# Reshaping a minibinder against a Nocardia restriction endonuclease

The binder covered an arginine-rich surface of a restriction endonuclease from Nocardia, made up of a helix near the N-terminus, a nearby loop and the beginning of a later helix. The target sequence may represent a single domain of the enzyme.

Target: MLVSAARYARYWLRRRRVERAQDHLRAVLPFHSMDDKQFEHALASLCRSAGCRDVEVSGGAGDRGADVVATTADGRRLIVQAKRYSINRAVGDREMQQFVGGISTWHSYDVAVLITTSRFTRSARQTAERTGIRLVDNTTLAKWNAGTIPAPWT

Starting binder, 74 residues: VTLAKIRERAEHIALLAKALVDEIKNPDPSDSEEEKAEYRSQLADLIAAAVEILIEDIEEYEEQMRRGGGGDDA

Modelled complex:
């Protein structure tokens, strides 16, 4: 009886984890089937829905490390880069250093956000903390897209 | 639900499985052992979730085919 009760409780908890993962997959899956440009425009739409003004997807090569630029509702200048990676590729410190280098060429900005459809390594997260870059991984992106958390610059 | 959508789901499951294999073979050396274990568990949960959604999609597709194709009783 105690063994059976413990097995039932473990099954139920696993069930809950899987159900949350299903909700996550449904929220993030459309991003994985987009090409890079579609993803950038989808992020621009999320920015508009969050109250951003003057939202633009940066065109062509030489975007200086930004894919979307905008003005937040409270007037801050926002720069966003998108890394639409498959789930098996993490954003590492090399990608973080490249983003830091690219945005340093901007005349001014108030908030920099790096968004991925995968995850960040520990070293990438440490670099973001040191440089003030806001990170949005696949889990945070799914929640933001579903409307269950506020925009990442708040 | 279409066969194209089912195929897309199946392809995503394959990518998740590959991600788990790749993580086991070449984990990020900056991650702690606890972080590596959590990521493996997260990938396993995602695979399980994607398979269950695929099963639901297949069941829905086959039900649609029965309704759409079931008019020929001759």
């Amino acid at each position: 009886m105690l063994v059976s009760a413990a097995r039932y409780a473990r099954y139920w908890l696993r069930r809950r984890r899987v159900e949350r993962a299903q909700d996550h997959l449904r929220a993030v899956l459309p991003f994985h089937s987009m090409d890079d440009k579609q993803f950038e425009h989808a992020l621009a739409s999320l920015c508009r829905s969050a109250g951003c003004r003057d939202v633009e997807v940066s065109g062509g090569a030489g975007d200086r490390g930004a894919d979307v630029v905008a003005t937040t509702a409270d007037g801050r200048r926002l720069i966003v880069q998108a890394k639409r990676y498959s789930i098996n590729r993490a954003v590492g410190d090399r990608e973080m250093q490249q983003f830091v280098g690219g945005i340093s060429t901007w005349h001014s900005y108030d908030v920099a956000v790096l968004i991925t459809t995968s995850r960040f390594t520990r070293s990438a997260r440490q670099t973001a903390e040191r440089t003030g870059i806001r990170l949005v991984d696949n889990t945070t992106l799914a929640k933001w897209n579903a409307g269950t958390i506020p925009a990442p610059w708040t | 639900v279409t066969l194209a959508k089912i195929r897309e789901r199946a392809e995503h499951i394959a990518l998740l499985a590959k991600a788990l294999v790749d993580e086991i073979k070449n984990p990020d050396p900056s991650d702690s052992e606890e972080e590596k274990a959590e990521y493996r568990s997260q990938l396993a949960d995602l695979i399980a979730a994607a398979v269950e959604i695929l099963i639901e999609d297949i069941e829905e597709y086959e039900e649609q085919m029965r309704r759409g194709g079931g008019g020929d009783d001759a």

At the outset, the binder's second helix lay along target residues R15 to R26, while its first helix reached target L29, I87 and N88. The loop between the helices and the start of the second faced target R119 to R125.

All structures and binding outcomes here are computational predictions, untested by experiment. Each round was built on, and compared with, the best design so far, called the baseline. Substitutions always refer to the binder.

## Round 1: L15D

L15D was predicted to bind better. The leucine, in the first helix, had only grazed target I87, and the aspartate lightly touched S86, I87 and N88. A small polar side chain may suit this partly polar loop better than a hydrophobic one with little to bury itself against, although such faint contacts make that a tentative reading. D15 entered the baseline.

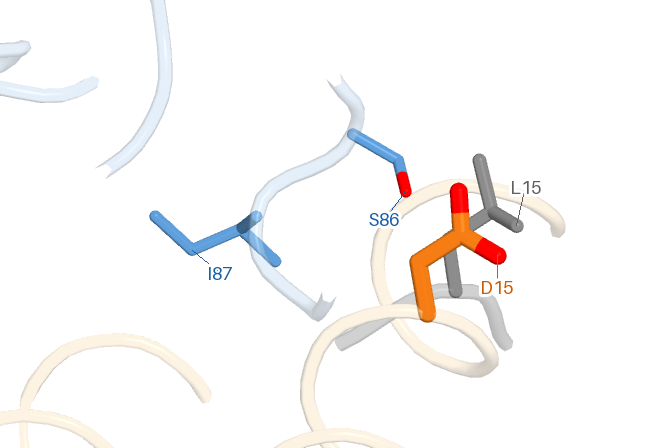
L15D beside target S86 and I87, with the old side chain in gray, the new one in orange and target residues in blue. The close-ups each come from a single predicted structure, whose polar contacts are dashed; some don't hold up in repeat predictions, and the text doesn't count them.

## Round 2: E35D and A50I

Together, E35D and A50I were predicted to bind worse. In the second helix, E35 had formed salt bridges with target R122 and R125, whereas the shorter aspartate kept only R122. I50 packed against target L25, which the alanine had just brushed, and binder E8 gained a hydrogen bond to target S33. Lost reach at 35 or added bulk at 50 could have been responsible. Neither substitution was kept.

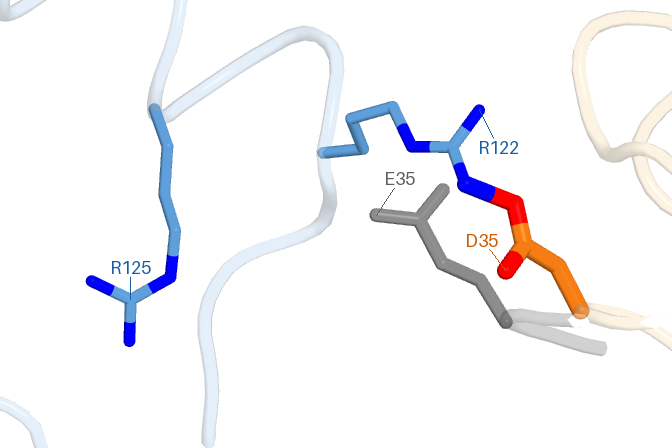
E35D with target R122 and R125.

## Round 3: D45E

Predicted binding was worse with D45E. Both side chains at this second-helix position packed against target R17 and formed a salt bridge with it, so the contacts did not explain the drop. Possibly the longer, more flexible glutamate paid more to hold the same interaction. D45 stayed.

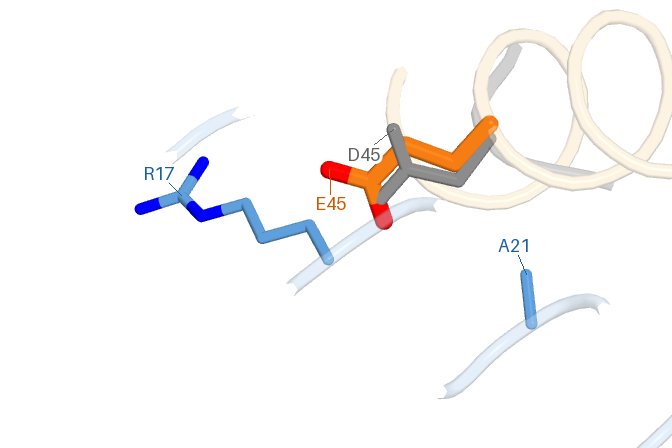
D45E with target R17 and A21.

## Round 4: A50E

A50E gave a design predicted to bind worse. The alanine had sat at the edge of target L25, and with glutamate there the complex could not be modelled confidently. A larger, charged group is plausibly a poor neighbor for leucine. Both designs that enlarged position 50 had now fallen short, though only this one tested the position alone.

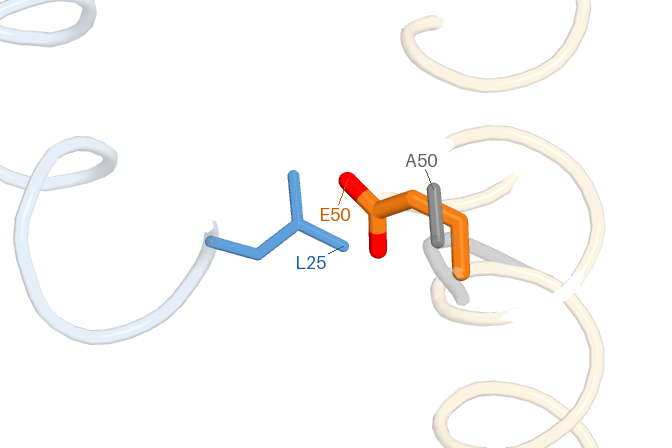
A50E next to target L25.

## Round 5: E56Y

With E56Y, the design was predicted to bind far worse. E56, in the second helix, had made a salt bridge with target R26, and the variant yielded no reliable binding arrangement. Tyrosine can stack against arginine but cannot balance its charge, so this ion pair probably helped hold the helix in place. The glutamate was retained.

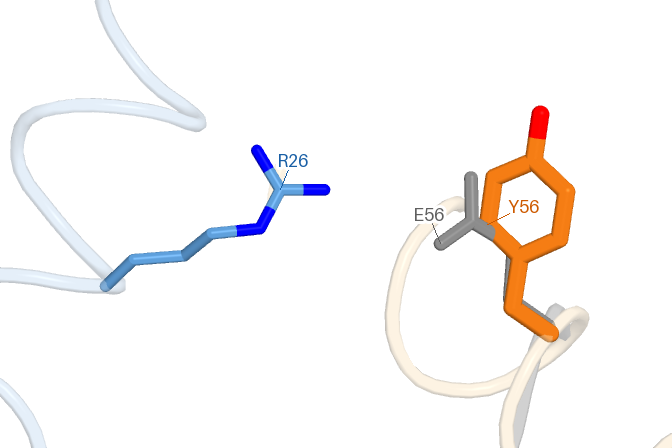
E56Y with target R26.

## Round 6: E8H and D45W

The pairing of E8H and D45W was predicted to bind worse. E8, in the first helix, had been in slight contact with target S33, while D45 had packed and paired its charge with target R17. The variant's placement was too uncertain to read new contacts. Trading that salt bridge for a bulky ring is a plausible cause, but the histidine may also have contributed. Both were discarded.

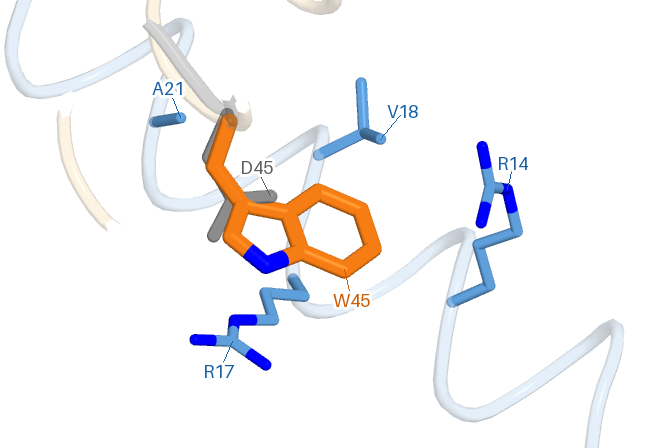
D45W among target R14, R17, V18 and A21.

## Round 7: A49R

A49R was predicted to bind far worse. The alanine had nestled against target A21 and Q22, where the binder's second helix met the target helix, and no dependable complex emerged with arginine. A long side chain probably had no room there, and it also brought positive charge toward a surface already rich in it. A49 remained.

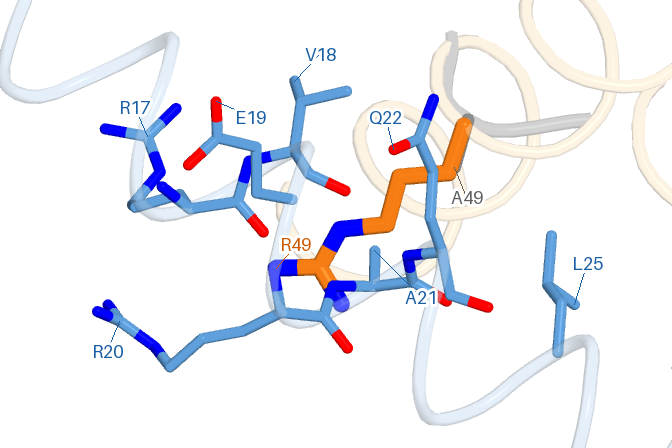
A49R, laid onto the earlier design's pose, with target R17, V18, E19, R20, A21, Q22 and L25.

## Round 8: L46I

For L46I, the prediction was far worse binding. L46 had packed against target L25 from the second helix, but the isoleucine variant could not be placed with confidence. The two side chains have the same atoms and similar hydrophobicity, which points to shape: isoleucine branches next to the backbone, fills space differently and favors helices less. The baseline kept its leucine.

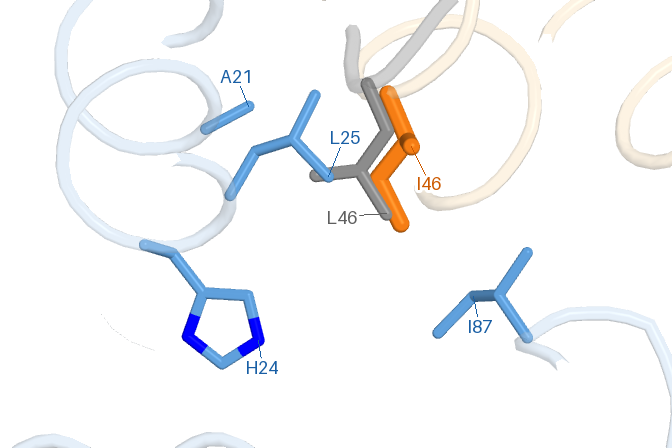
L46I with target A21, H24, L25 and I87.

## Round 9: I53V

Shortening a second-helix side chain with I53V led to worse predicted binding. I53 had rested across target Q22, L25 and R26, and the valine design lacked a trustworthy pose. Valine is one carbon smaller and may have been unable to span that patch, which offered both a leucine and the nonpolar stems of polar side chains. I53 was left in place.

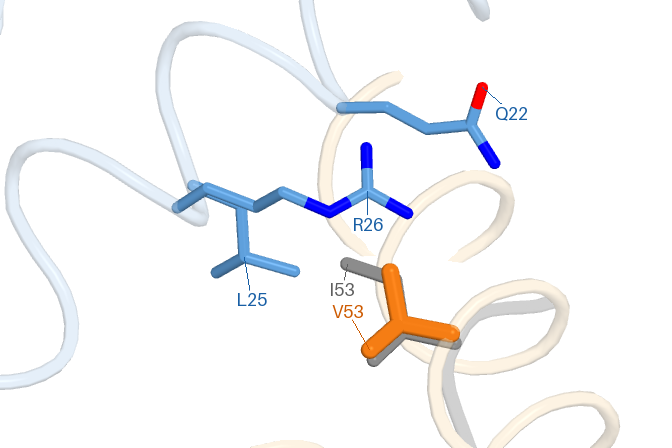
I53V with target Q22, L25 and R26.

## Round 10: V1M and Q42S

V1M combined with Q42S was predicted to bind better. Neither residue at the N-terminus made lasting contact with the target. In the second helix, Q42 had skimmed target T139, and serine gave up even that. Elsewhere, binder D28 gained a hydrogen bond to the backbone of target R122. The benefit may have come from a small shift in how the binder sat, but it could not be assigned to either substitution. Both were carried forward.

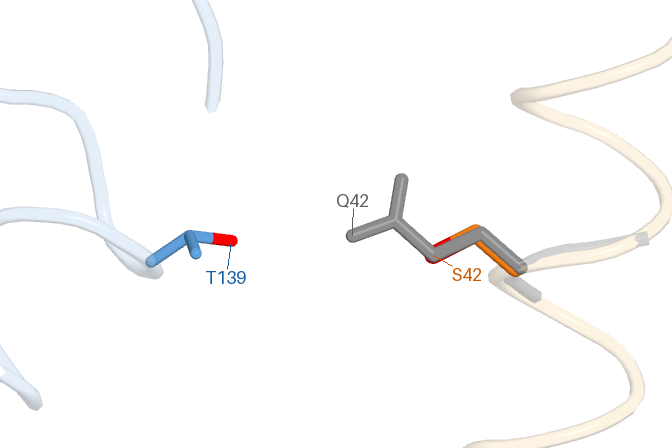
Q42S near target T139.

## Round 11: S30L

Predicted binding was better again with S30L. In the loop between the binder's helices, serine had packed against target R122, and leucine extended that contact to S123. Binder I53 also picked up target L29. Arginine has a nonpolar stem beneath its charged tip, and leucine probably covered more of this surface than serine could. L30 joined the baseline.

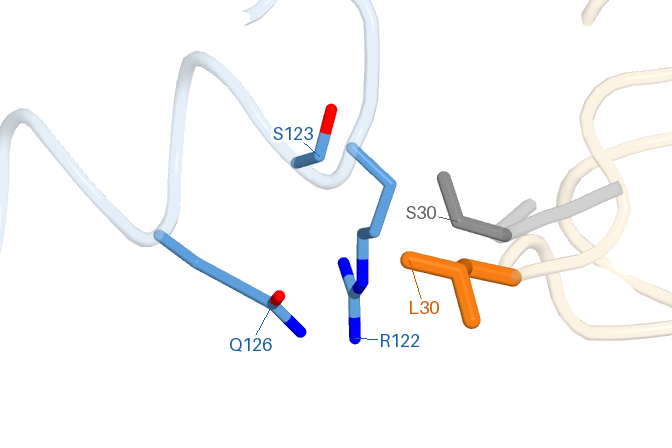
S30L with target R122, S123 and Q126.

## Round 12: H12V

The H12V design was predicted to bind better. Histidine and valine both packed against target L29 from the first helix, but the surroundings changed. Binder D15 now packed on target S86, L16 reached target N88, and Y39 hydrogen-bonded to N88. Meanwhile, binder L46 lost contact with target H24, and I53 with target L29. A compact hydrophobic residue may have matched the leucine better and let the helix settle toward the target loop. V12 was adopted.

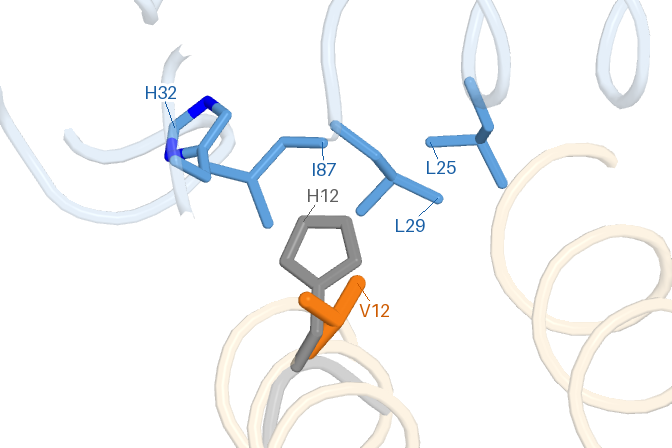
H12V with target L25, L29, H32 and I87.

## Round 13: E8S and L16Y

E8S together with L16Y was predicted to bind worse. E8 by now hydrogen-bonded to target S33, which the shorter serine hardly reached. Further along the first helix, L16 had packed on target I87 and N88, whereas tyrosine packed on L25 and I87.

Binder Y39 and L43 lost their contacts with target N88, and D45 its packing on target R17. In return, binder A19 met target I87, L46 met target H24, and D31 formed a salt bridge with target R119. This round alone could not show which substitution did the harm, and neither was kept.

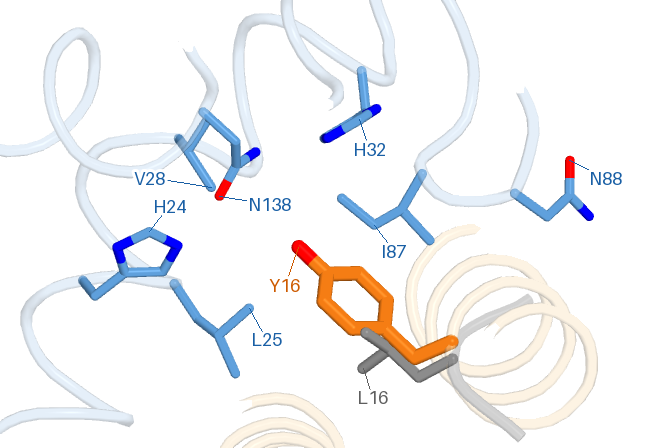
L16Y with target H24, L25, V28, H32, I87, N88 and N138.

## Round 14: D31L

D31L made predicted binding worse. Aspartate and leucine at this loop position each only grazed target R122. Binder Y39 switched its hydrogen bond from target N88 to R119, while D15 lost its packing on target S86 and L16 on N88. The leucine thus removed a negative charge near several arginines without finding a surface to cover, and may have altered the loop's shape. D31 stayed.

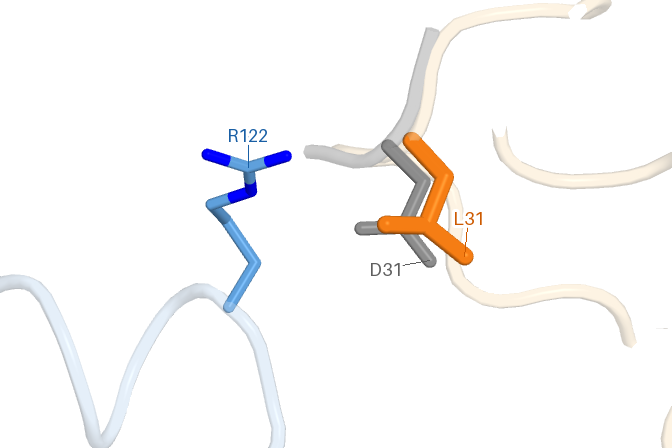
D31L near target R122.

## Round 15: L16Y

On its own, L16Y was predicted to bind about as well as the baseline. Tyrosine again exchanged target N88 for L25 while keeping I87, and binder Y39 and L43 again lost N88. Binder A19 gained target I87, and D31 formed salt bridges with target R119 and R125, so gains and losses may have cancelled. This suggested that the decline in round 13 came from E8S, alone or in combination with the tyrosine. L16 was retained.

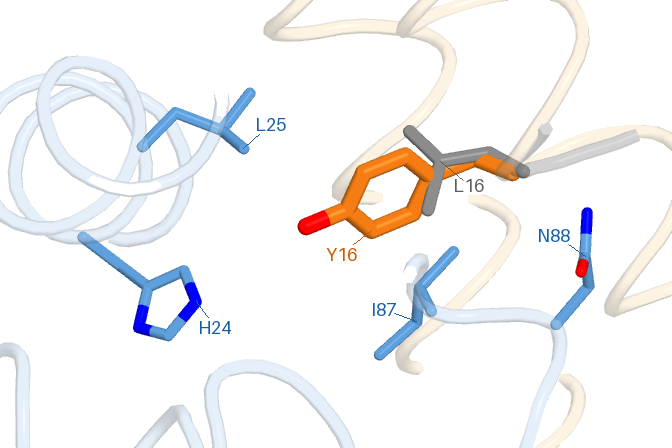
L16Y with target H24, L25, I87 and N88.

## Round 16: A74D

A74D left predicted binding essentially unchanged. Neither alanine nor aspartate at the C-terminus held a contact with the target, although binder Y39 gained a hydrogen bond to target R119. Extra negative charge apparently offered little without a partner nearby, and the substitution was not taken forward.

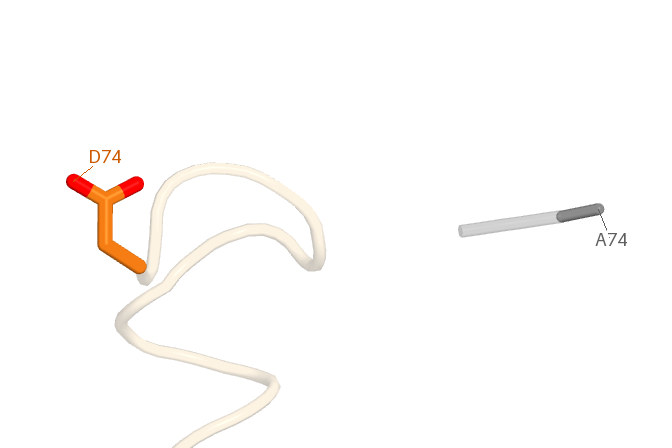
A74D, with the old binder laid onto the new pose and no target residue close enough to draw.

## Round 17: G71P

Predicted binding stayed about the same with G71P. Proline restricts a backbone far more than glycine does, but neither residue engaged the target from this position in the tail. Stiffening a segment outside the interface seemed to matter little, and the baseline stood.

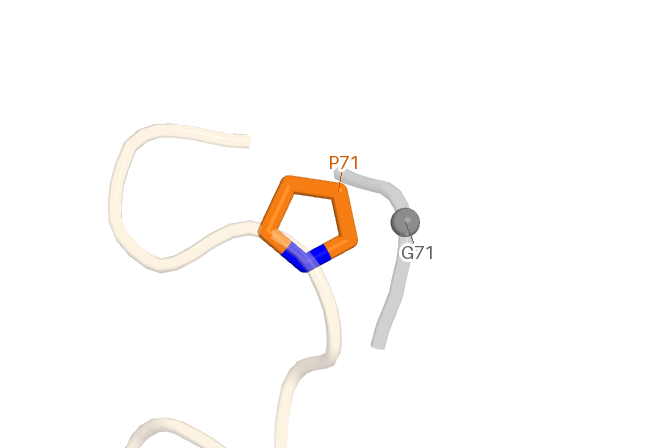
G71P, with the old binder laid onto the new pose and no target residue within drawing range.

## The resulting design

The best design was the one from round 12, carrying V1M, H12V, L15D, S30L and Q42S. It was predicted to bind far better than the starting binder, with a confidently modelled interface.

Final binder: MTLAKIRERAEVIADLAKALVDEIKNPDPLDSEEEKAEYRSSLADLIAAAVEILIEDIEEYEEQMRRGGGGDDA

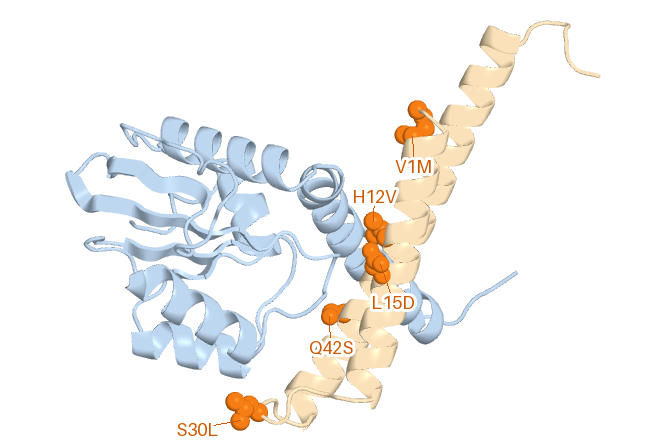
The whole final complex, with the target in pale blue, the binder in pale orange and side chains that differ from the start as orange spheres.

## What this target wants from a binder

The predictions favored a closely fitted hydrophobic center on the binder's second helix: leucine at 46 against target A21 and L25, alanine at 49 against target A21 and Q22, and isoleucine at 53 across target Q22, L25 and R26. Alanine was also preferred at 50.

Around that center, they favored acidic residues facing the target's arginines. Binder D45 paired with target R17 and E56 with R26, and each fared better than its replacements. Binder E35 paired with target R122 and E52 with R15, though E35 was never changed alone and E52 was not tested.

Along the first helix, the models preferred a compact hydrophobic residue at 12 against target L29, aspartate at 15 beside target S86, and probably glutamate at 8 to reach target S33. Position 16 accepted leucine or tyrosine against target I87. In the binder's loop, leucine was favored at 30, where it covered target R122 and S123, and aspartate at 31.

The predictions argued against bulk or charge at 49 and 50, removing acids near the arginines, and assuming that conservative swaps at 45, 46 or 53 are harmless. The substitutions tried in the C-terminal tail brought no predicted benefit.